Minibinder mutations against a VOC family protein

The target is a VOC family protein from Enterobacterales.

Target sequence: MPGIIHHVSITCTDIAASQSFYQLLGFIPSKIYEDNQCIIVLLKGKNSCVELFNFKLVAIGKFEAKKLESIGLTHIGIKTDDLAITNGILTNAGYQCNEYQEARMGGFRYFFTSDPDGNLVEIIEEK

Starting binder sequence: NEESDEEFEKRYLRIFALDLLENFLPFLKKQGFTDEEVEKFEKAFLKNIDKFKSIQDAERFMVRFLRKYARKEKRRNKKKKK

All structures and binding effects here are a model's predictions, plausible estimates rather than measurements.

1. Glu22Lys and Phe27Tyr alter the binder's first helix, where Glu22 grazes target Asn92 and Phe27 rests on target Ala84, Ile85 and Gly88. Following these mutations, predicted binding is reduced, and the starting design stays. The model finds no reliable placement for the variant, so neither the charge reversal nor the added hydroxyl can be singled out.

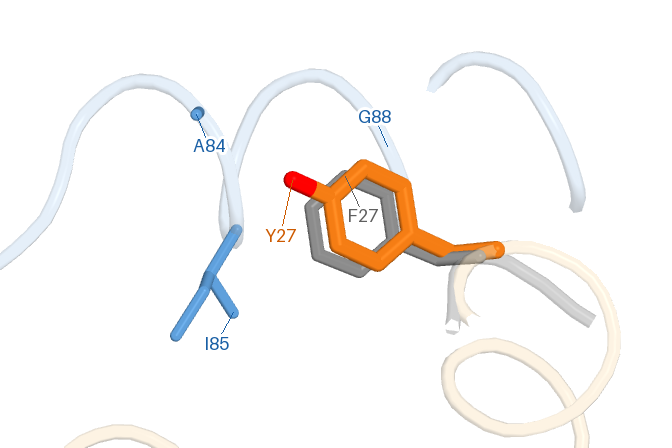
Phe27Tyr beside target Ala84, Ile85 and Gly88, with the old side chain gray, the new one orange and target residues blue. Throughout, dashed lines are the polar contacts of just the one model drawn; the text counts only contacts that most of the models share.

2. Asn23His replaces a residue touching target Ile89, Asn92 and Ala93, while Glu59Tyr, in the third helix, replaces one that only brushes target Leu25 and Gly26. The computed effect is favorable, and both are kept. His23 preserves the packing and makes a backbone hydrogen bond with Asn92. Tyr59 lies against Ile89 and hydrogen-bonds to the target's Leu24 backbone, probably suiting this nonpolar patch better than a carboxylate.

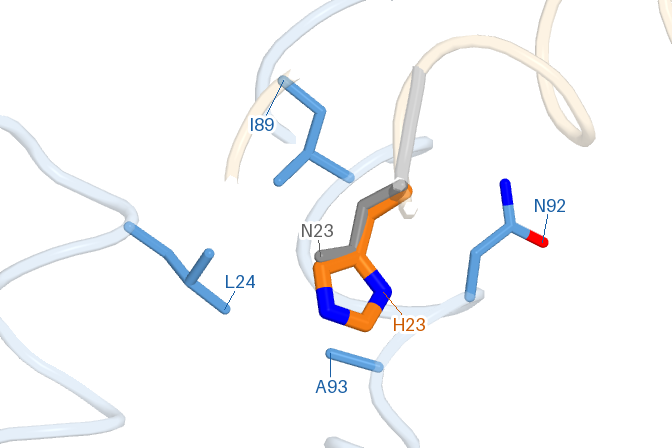
Asn23His with target Leu24, Ile89, Asn92 and Ala93.

3. Phe8Lys removes a ring from target Pro29, Ser30 and Ile32, and Phe27Tyr again alters the ring on target Ala84, Ile85 and Gly88. After these mutations, predicted affinity is much lower than for the best design so far. Lys8 finds no stable partner, and Tyr27 loses Ala84. Both setbacks share Tyr27, suggesting that its hydroxyl fits poorly against this target helix.

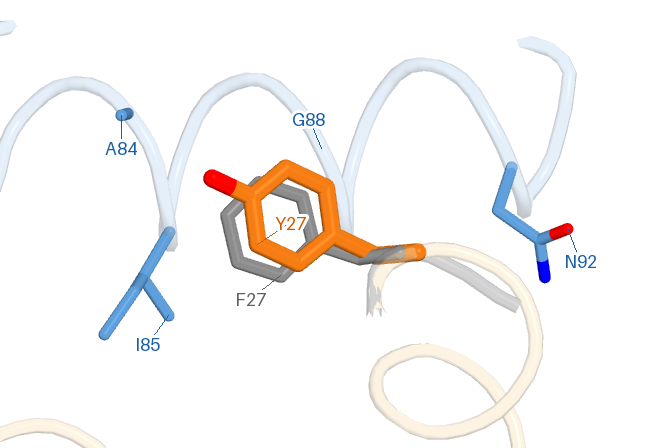
Phe27Tyr with target Ala84, Ile85, Gly88 and Asn92.

4. Asp5Gln removes a salt bridge to target Lys31, and Leu66Tyr enlarges a residue touching target Ile85. According to the model, the pair increases binding, and both are carried forward. Gln5 hydrogen-bonds to the target's Ser30 backbone, binder Glu9 also bonds to Ser30, and Tyr66 stays on Ile85. The new hydrogen bonds may outweigh the lost charge pair.

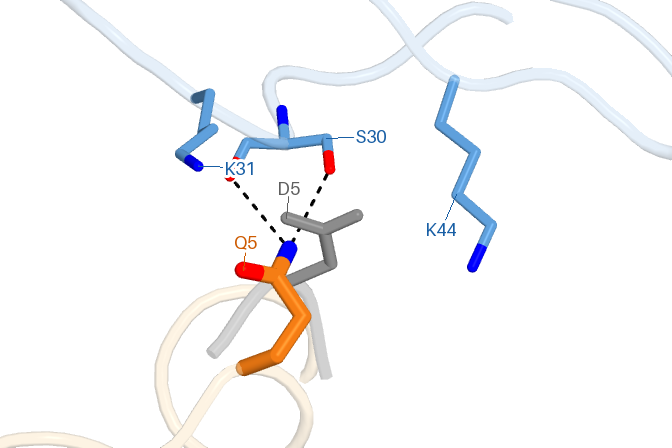
Asp5Gln near target Ser30, Lys31 and Lys44.

5. Phe27Arg and Tyr66Arg replace two rings that meet target Ile85. Following these mutations, modelled binding is sharply reduced, and both are dropped. No dependable binding arrangement emerges, plausibly because charged groups are costly to bury against a hydrophobic side chain.

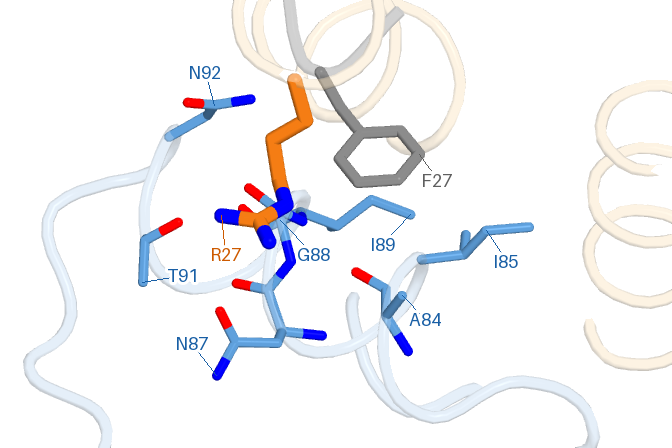
Phe27Arg, laid onto the earlier design's pose, near target Ala84, Ile85, Gly88 and Ile89.

6. Phe8Met changes the ring on target Pro29, Ser30 and Ile32, and Leu20Ile reshapes a residue spanning target Leu24 and Ile89. The predicted effect is unfavorable, and neither is kept. Met8 trades Pro29 for Lys31, while Ile20 reaches only Leu24. Branching nearer the backbone may prevent isoleucine from bridging both partners.

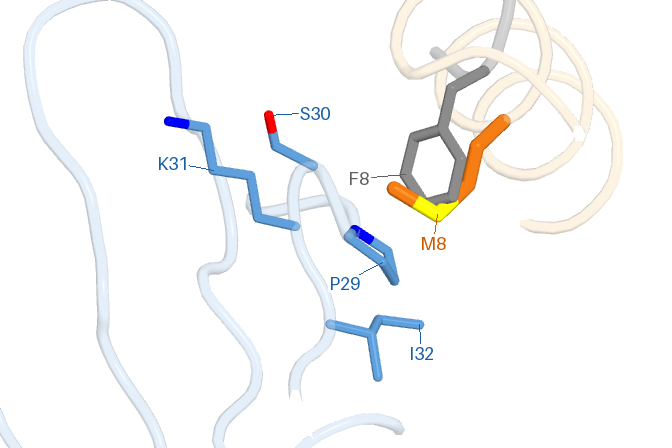
Phe8Met beside target Pro29, Ser30, Lys31 and Ile32.

7. Asp19Val removes a hydrogen bond to target Gln23, and Val63Lys replaces a residue lying on target Asp82 and Ile85. After these mutations, computed affinity is about the same, so the best design so far stands. Val19 skims target Leu24, Lys63 shifts to target Asp81, and binder Arg67 loses its bond to the Asp81 backbone. Gains and losses may cancel.

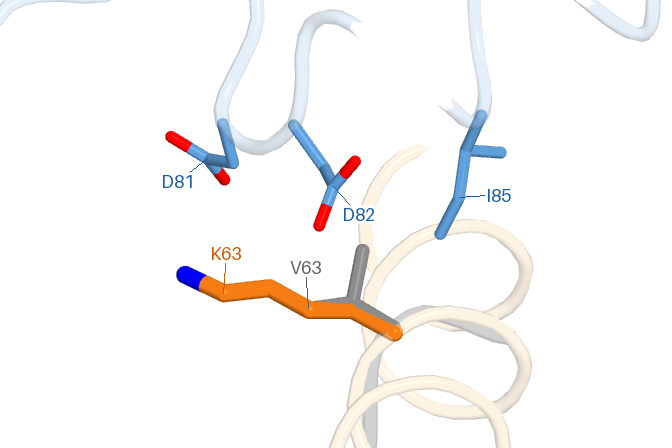
Val63Lys near target Asp81, Asp82 and Ile85.

8. Phe16Lys replaces a ring on target Gln23, Ile28 and Pro29, and Leu20Trp enlarges the residue on target Leu24 and Ile89. According to the model, binding decreases greatly, and both are discarded. Lys16 loses Pro29. Trp20 hydrogen-bonds to the Leu24 backbone but leaves Ile89, as does binder Phe24. One new bond apparently cannot repay the disturbed hydrophobic packing.

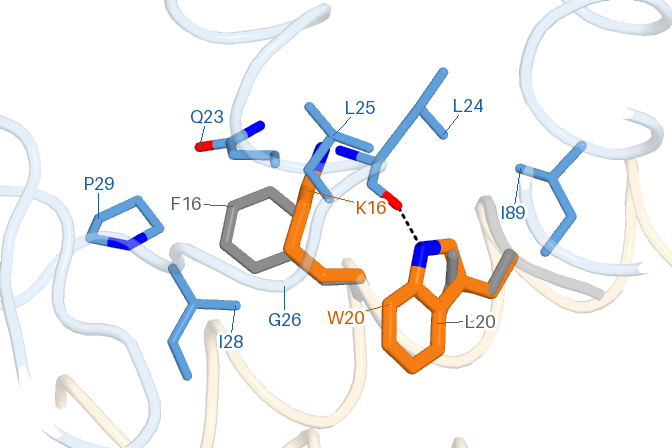
Leu20Trp and Phe16Lys with target Gln23, Leu24, Ile28, Pro29 and Ile89.

9. Leu13Val shortens a residue that grazes target Ile28, and Ile55Leu reshapes one touching target Gly26. Following these mutations, predicted binding is enhanced, and both are retained. Val13 remains marginal, but Leu55 reaches Ile28 as well as Gly26. Binder Glu9 also meets Ile28, and binder Met62 meets target Ile89, suggesting a snugger fit overall.

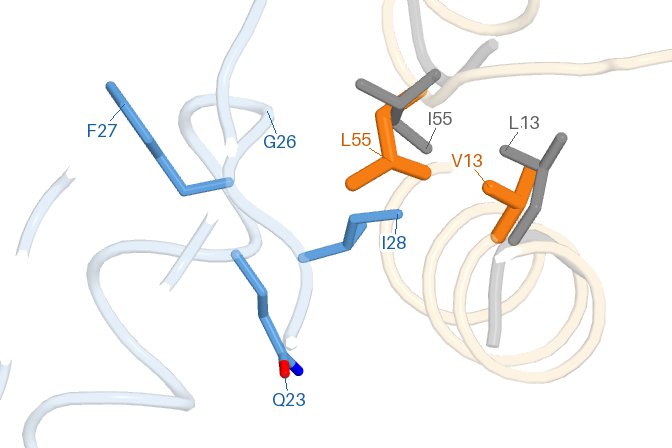
Ile55Leu and Leu13Val near target Gly26 and Ile28.

10. Phe8Tyr adds a hydroxyl to the ring on target Pro29, Ser30 and Ile32, and His23Ser shrinks the residue on target Ile89, Asn92 and Ala93. The computed effect is strongly unfavorable, and neither is adopted. Tyr8 loses Ile32. Ser23 keeps the backbone hydrogen bond but packs only against Ile89, and is probably too small to cover this patch.

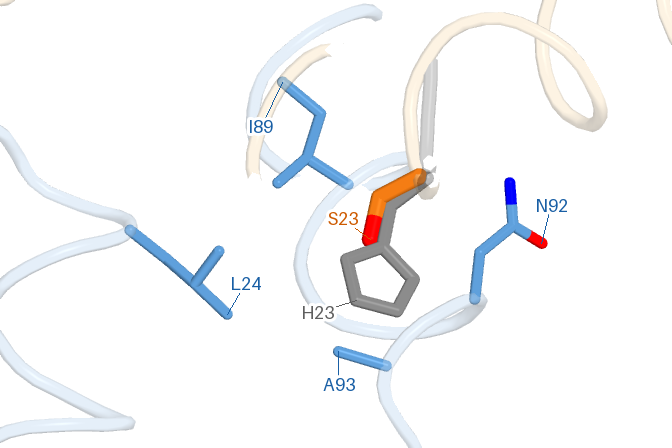
His23Ser with target Leu24, Ile89, Asn92 and Ala93.

11. Met62Val shortens a residue touching target Ile89. Arg67Tyr replaces one that forms salt bridges with target Asp82 and Glu125 and bonds to the Asp81 backbone. After these mutations, predicted affinity is far lower, and both are set aside. Val62 has no lasting contact, and Tyr67 engages only Asp82. Shorter reach and the loss of a positive charge beside acidic residues could both contribute.

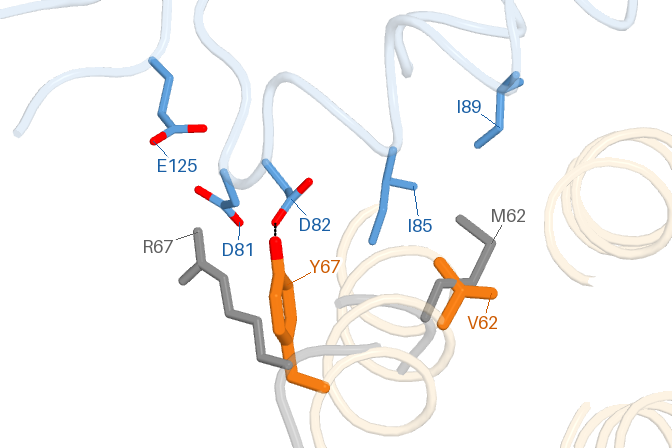
Arg67Tyr and Met62Val with target Asp81, Asp82, Ile89 and Glu125.

12. Phe8Lys and Asp19Val now come together, replacing the ring on target Pro29, Ser30 and Ile32 and the hydrogen-bond partner of target Gln23. According to the model, they increase binding, and both are kept. Lys8 has no persistent contact and Val19 only brushes target Leu24, so their own contacts do not explain the gain. The binder may settle differently, since its Tyr12 now meets target Ile28 and its Pro26 meets target Asn92. Phe8 is evidently dispensable here, which strengthens the case against Tyr27 in variant 3.

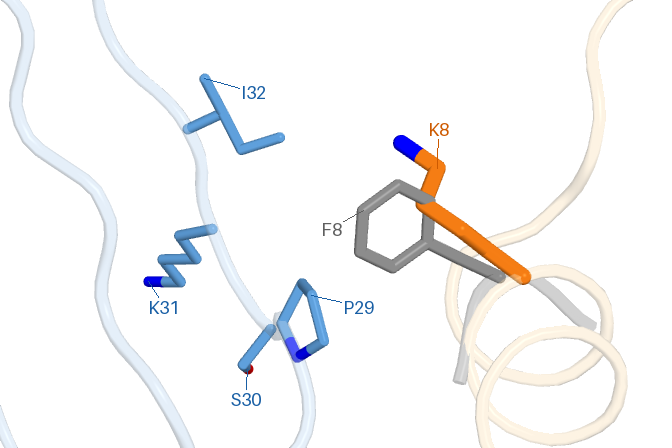
Phe8Lys beside target Pro29, Ser30, Lys31 and Ile32.

13. Leu20Glu alters the bridge between target Leu24 and Ile89, and Val63Asn the residue on target Asp82 and Ile85. Following these mutations, predicted binding is greatly reduced, and both are dropped. The model cannot place the binder with confidence. Burying a carboxylate between hydrophobic residues is a likely cause, though Asn63 may contribute.

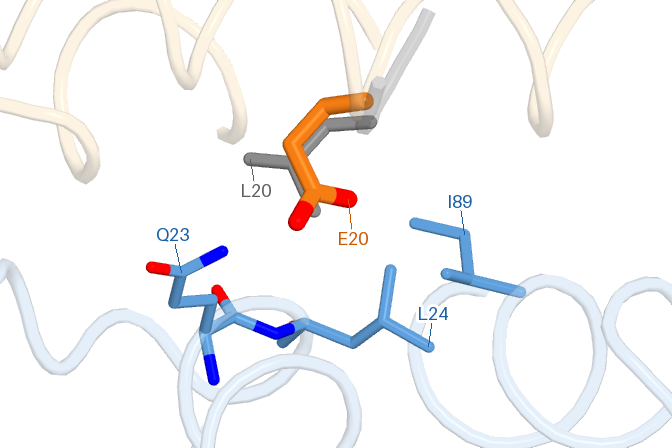
Leu20Glu near target Gln23, Leu24 and Ile89.

14. His23Gln replaces the ring on target Ile89, Asn92 and Ala93. Tyr59Leu replaces the one that covers target Ile85 and Ile89 and bonds to the Leu24 backbone. The modelled effect is markedly unfavorable, and neither is kept. Gln23 gives up Asn92 and bonds to the Ala93 backbone, while Leu59 scarcely reaches Ile89. Leucine lacks both tyrosine's length and its hydroxyl, which may explain part of the loss.

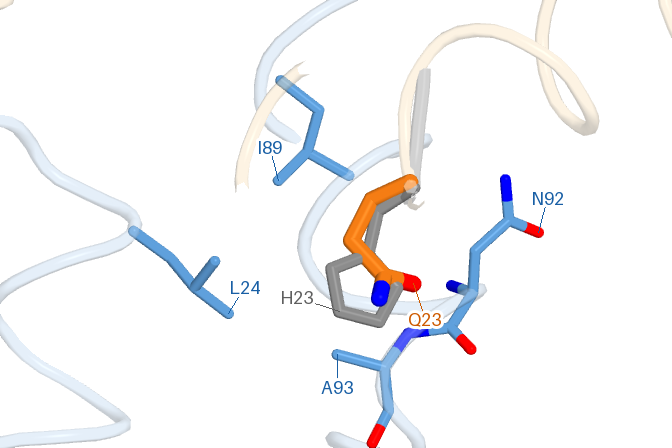
His23Gln with target Leu24, Ile89, Asn92 and Ala93.

15. Ser54Asp changes a loop residue with no regular partner, and Gln56His changes one that touches target Lys46 and bonds to the Gly26 backbone. After these mutations, predicted affinity is essentially unchanged, and neither is carried forward. Asp54 forms a salt bridge with Lys46, while His56 loses the backbone bond, perhaps an even exchange.

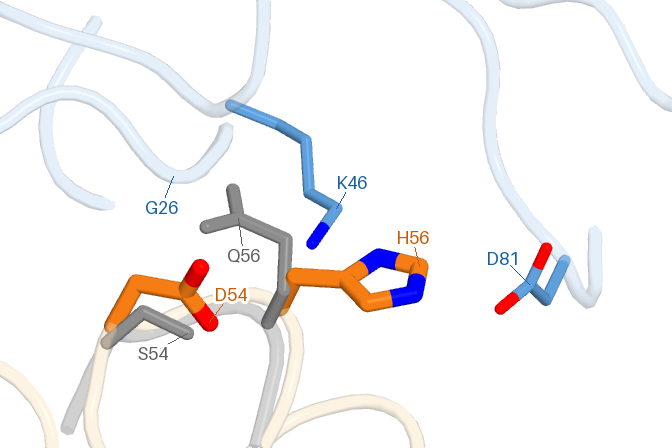
Gln56His and Ser54Asp near target Gly26, Lys46 and Asp81.

16. Phe27Leu removes the ring from target Ala84, Ile85 and Gly88, and Leu55Phe places one at the position touching target Gly26 and Ile28. According to the model, binding decreases steeply, and both are discarded. Leu27 retains only Gly88. Phe55 adds target Leu24 and Leu25, but binder Leu20 loses Leu24. Thinner packing at position 27, crowding at 55, or both may be responsible.

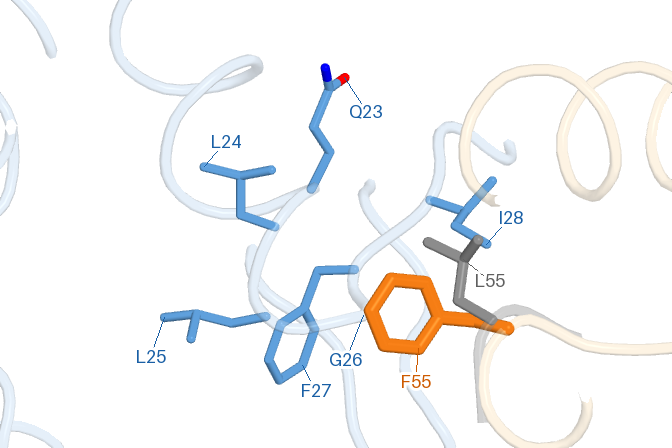
Leu55Phe with target Leu24, Leu25, Gly26 and Ile28.

The best design overall is variant 12, predicted to bind far better than the start, with a confidently modelled interface. It carries Asp5Gln, Phe8Lys, Leu13Val, Asp19Val, Asn23His, Ile55Leu, Glu59Tyr and Leu66Tyr.

Final binder sequence: NEESQEEKEKRYVRIFALVLLEHFLPFLKKQGFTDEEVEKFEKAFLKNIDKFKSLQDAYRFMVRFYRKYARKEKRRNKKKKK

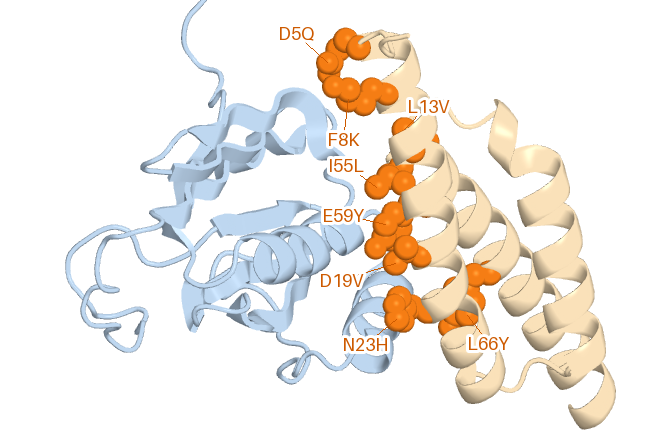
The whole final complex, with the target pale blue, the binder pale orange and side chains that differ from the start as orange spheres.

Although every mutation was tested in a pair, the predictions consistently favor close hydrophobic coverage of target Leu24, Ile85 and Ile89. On the binder, this means leucine at 20, phenylalanine at 24 and 27, and tyrosine at 59, whose hydroxyl also reaches the target backbone. His23 covers target Asn92 and Ala93, while Val63 and Tyr66 add packing on Ile85. Binder Tyr12, Phe16 and Leu55 cover the target stretch from Gln23 to Pro29.

Around this core, the predictions favor polar partners: binder Gln5 and Glu9 at target Ser30, Gln56 at the target's Gly26 backbone, and a positive Arg67 beside target Asp82. Binder position 8 needs no direct contact. The changes to avoid, as modelled, are charges at binder positions 16, 20 and 27, a hydroxyl on the ring at 27, smaller side chains at 23, 27, 59 and 62, and bulky rings at 20 and 55.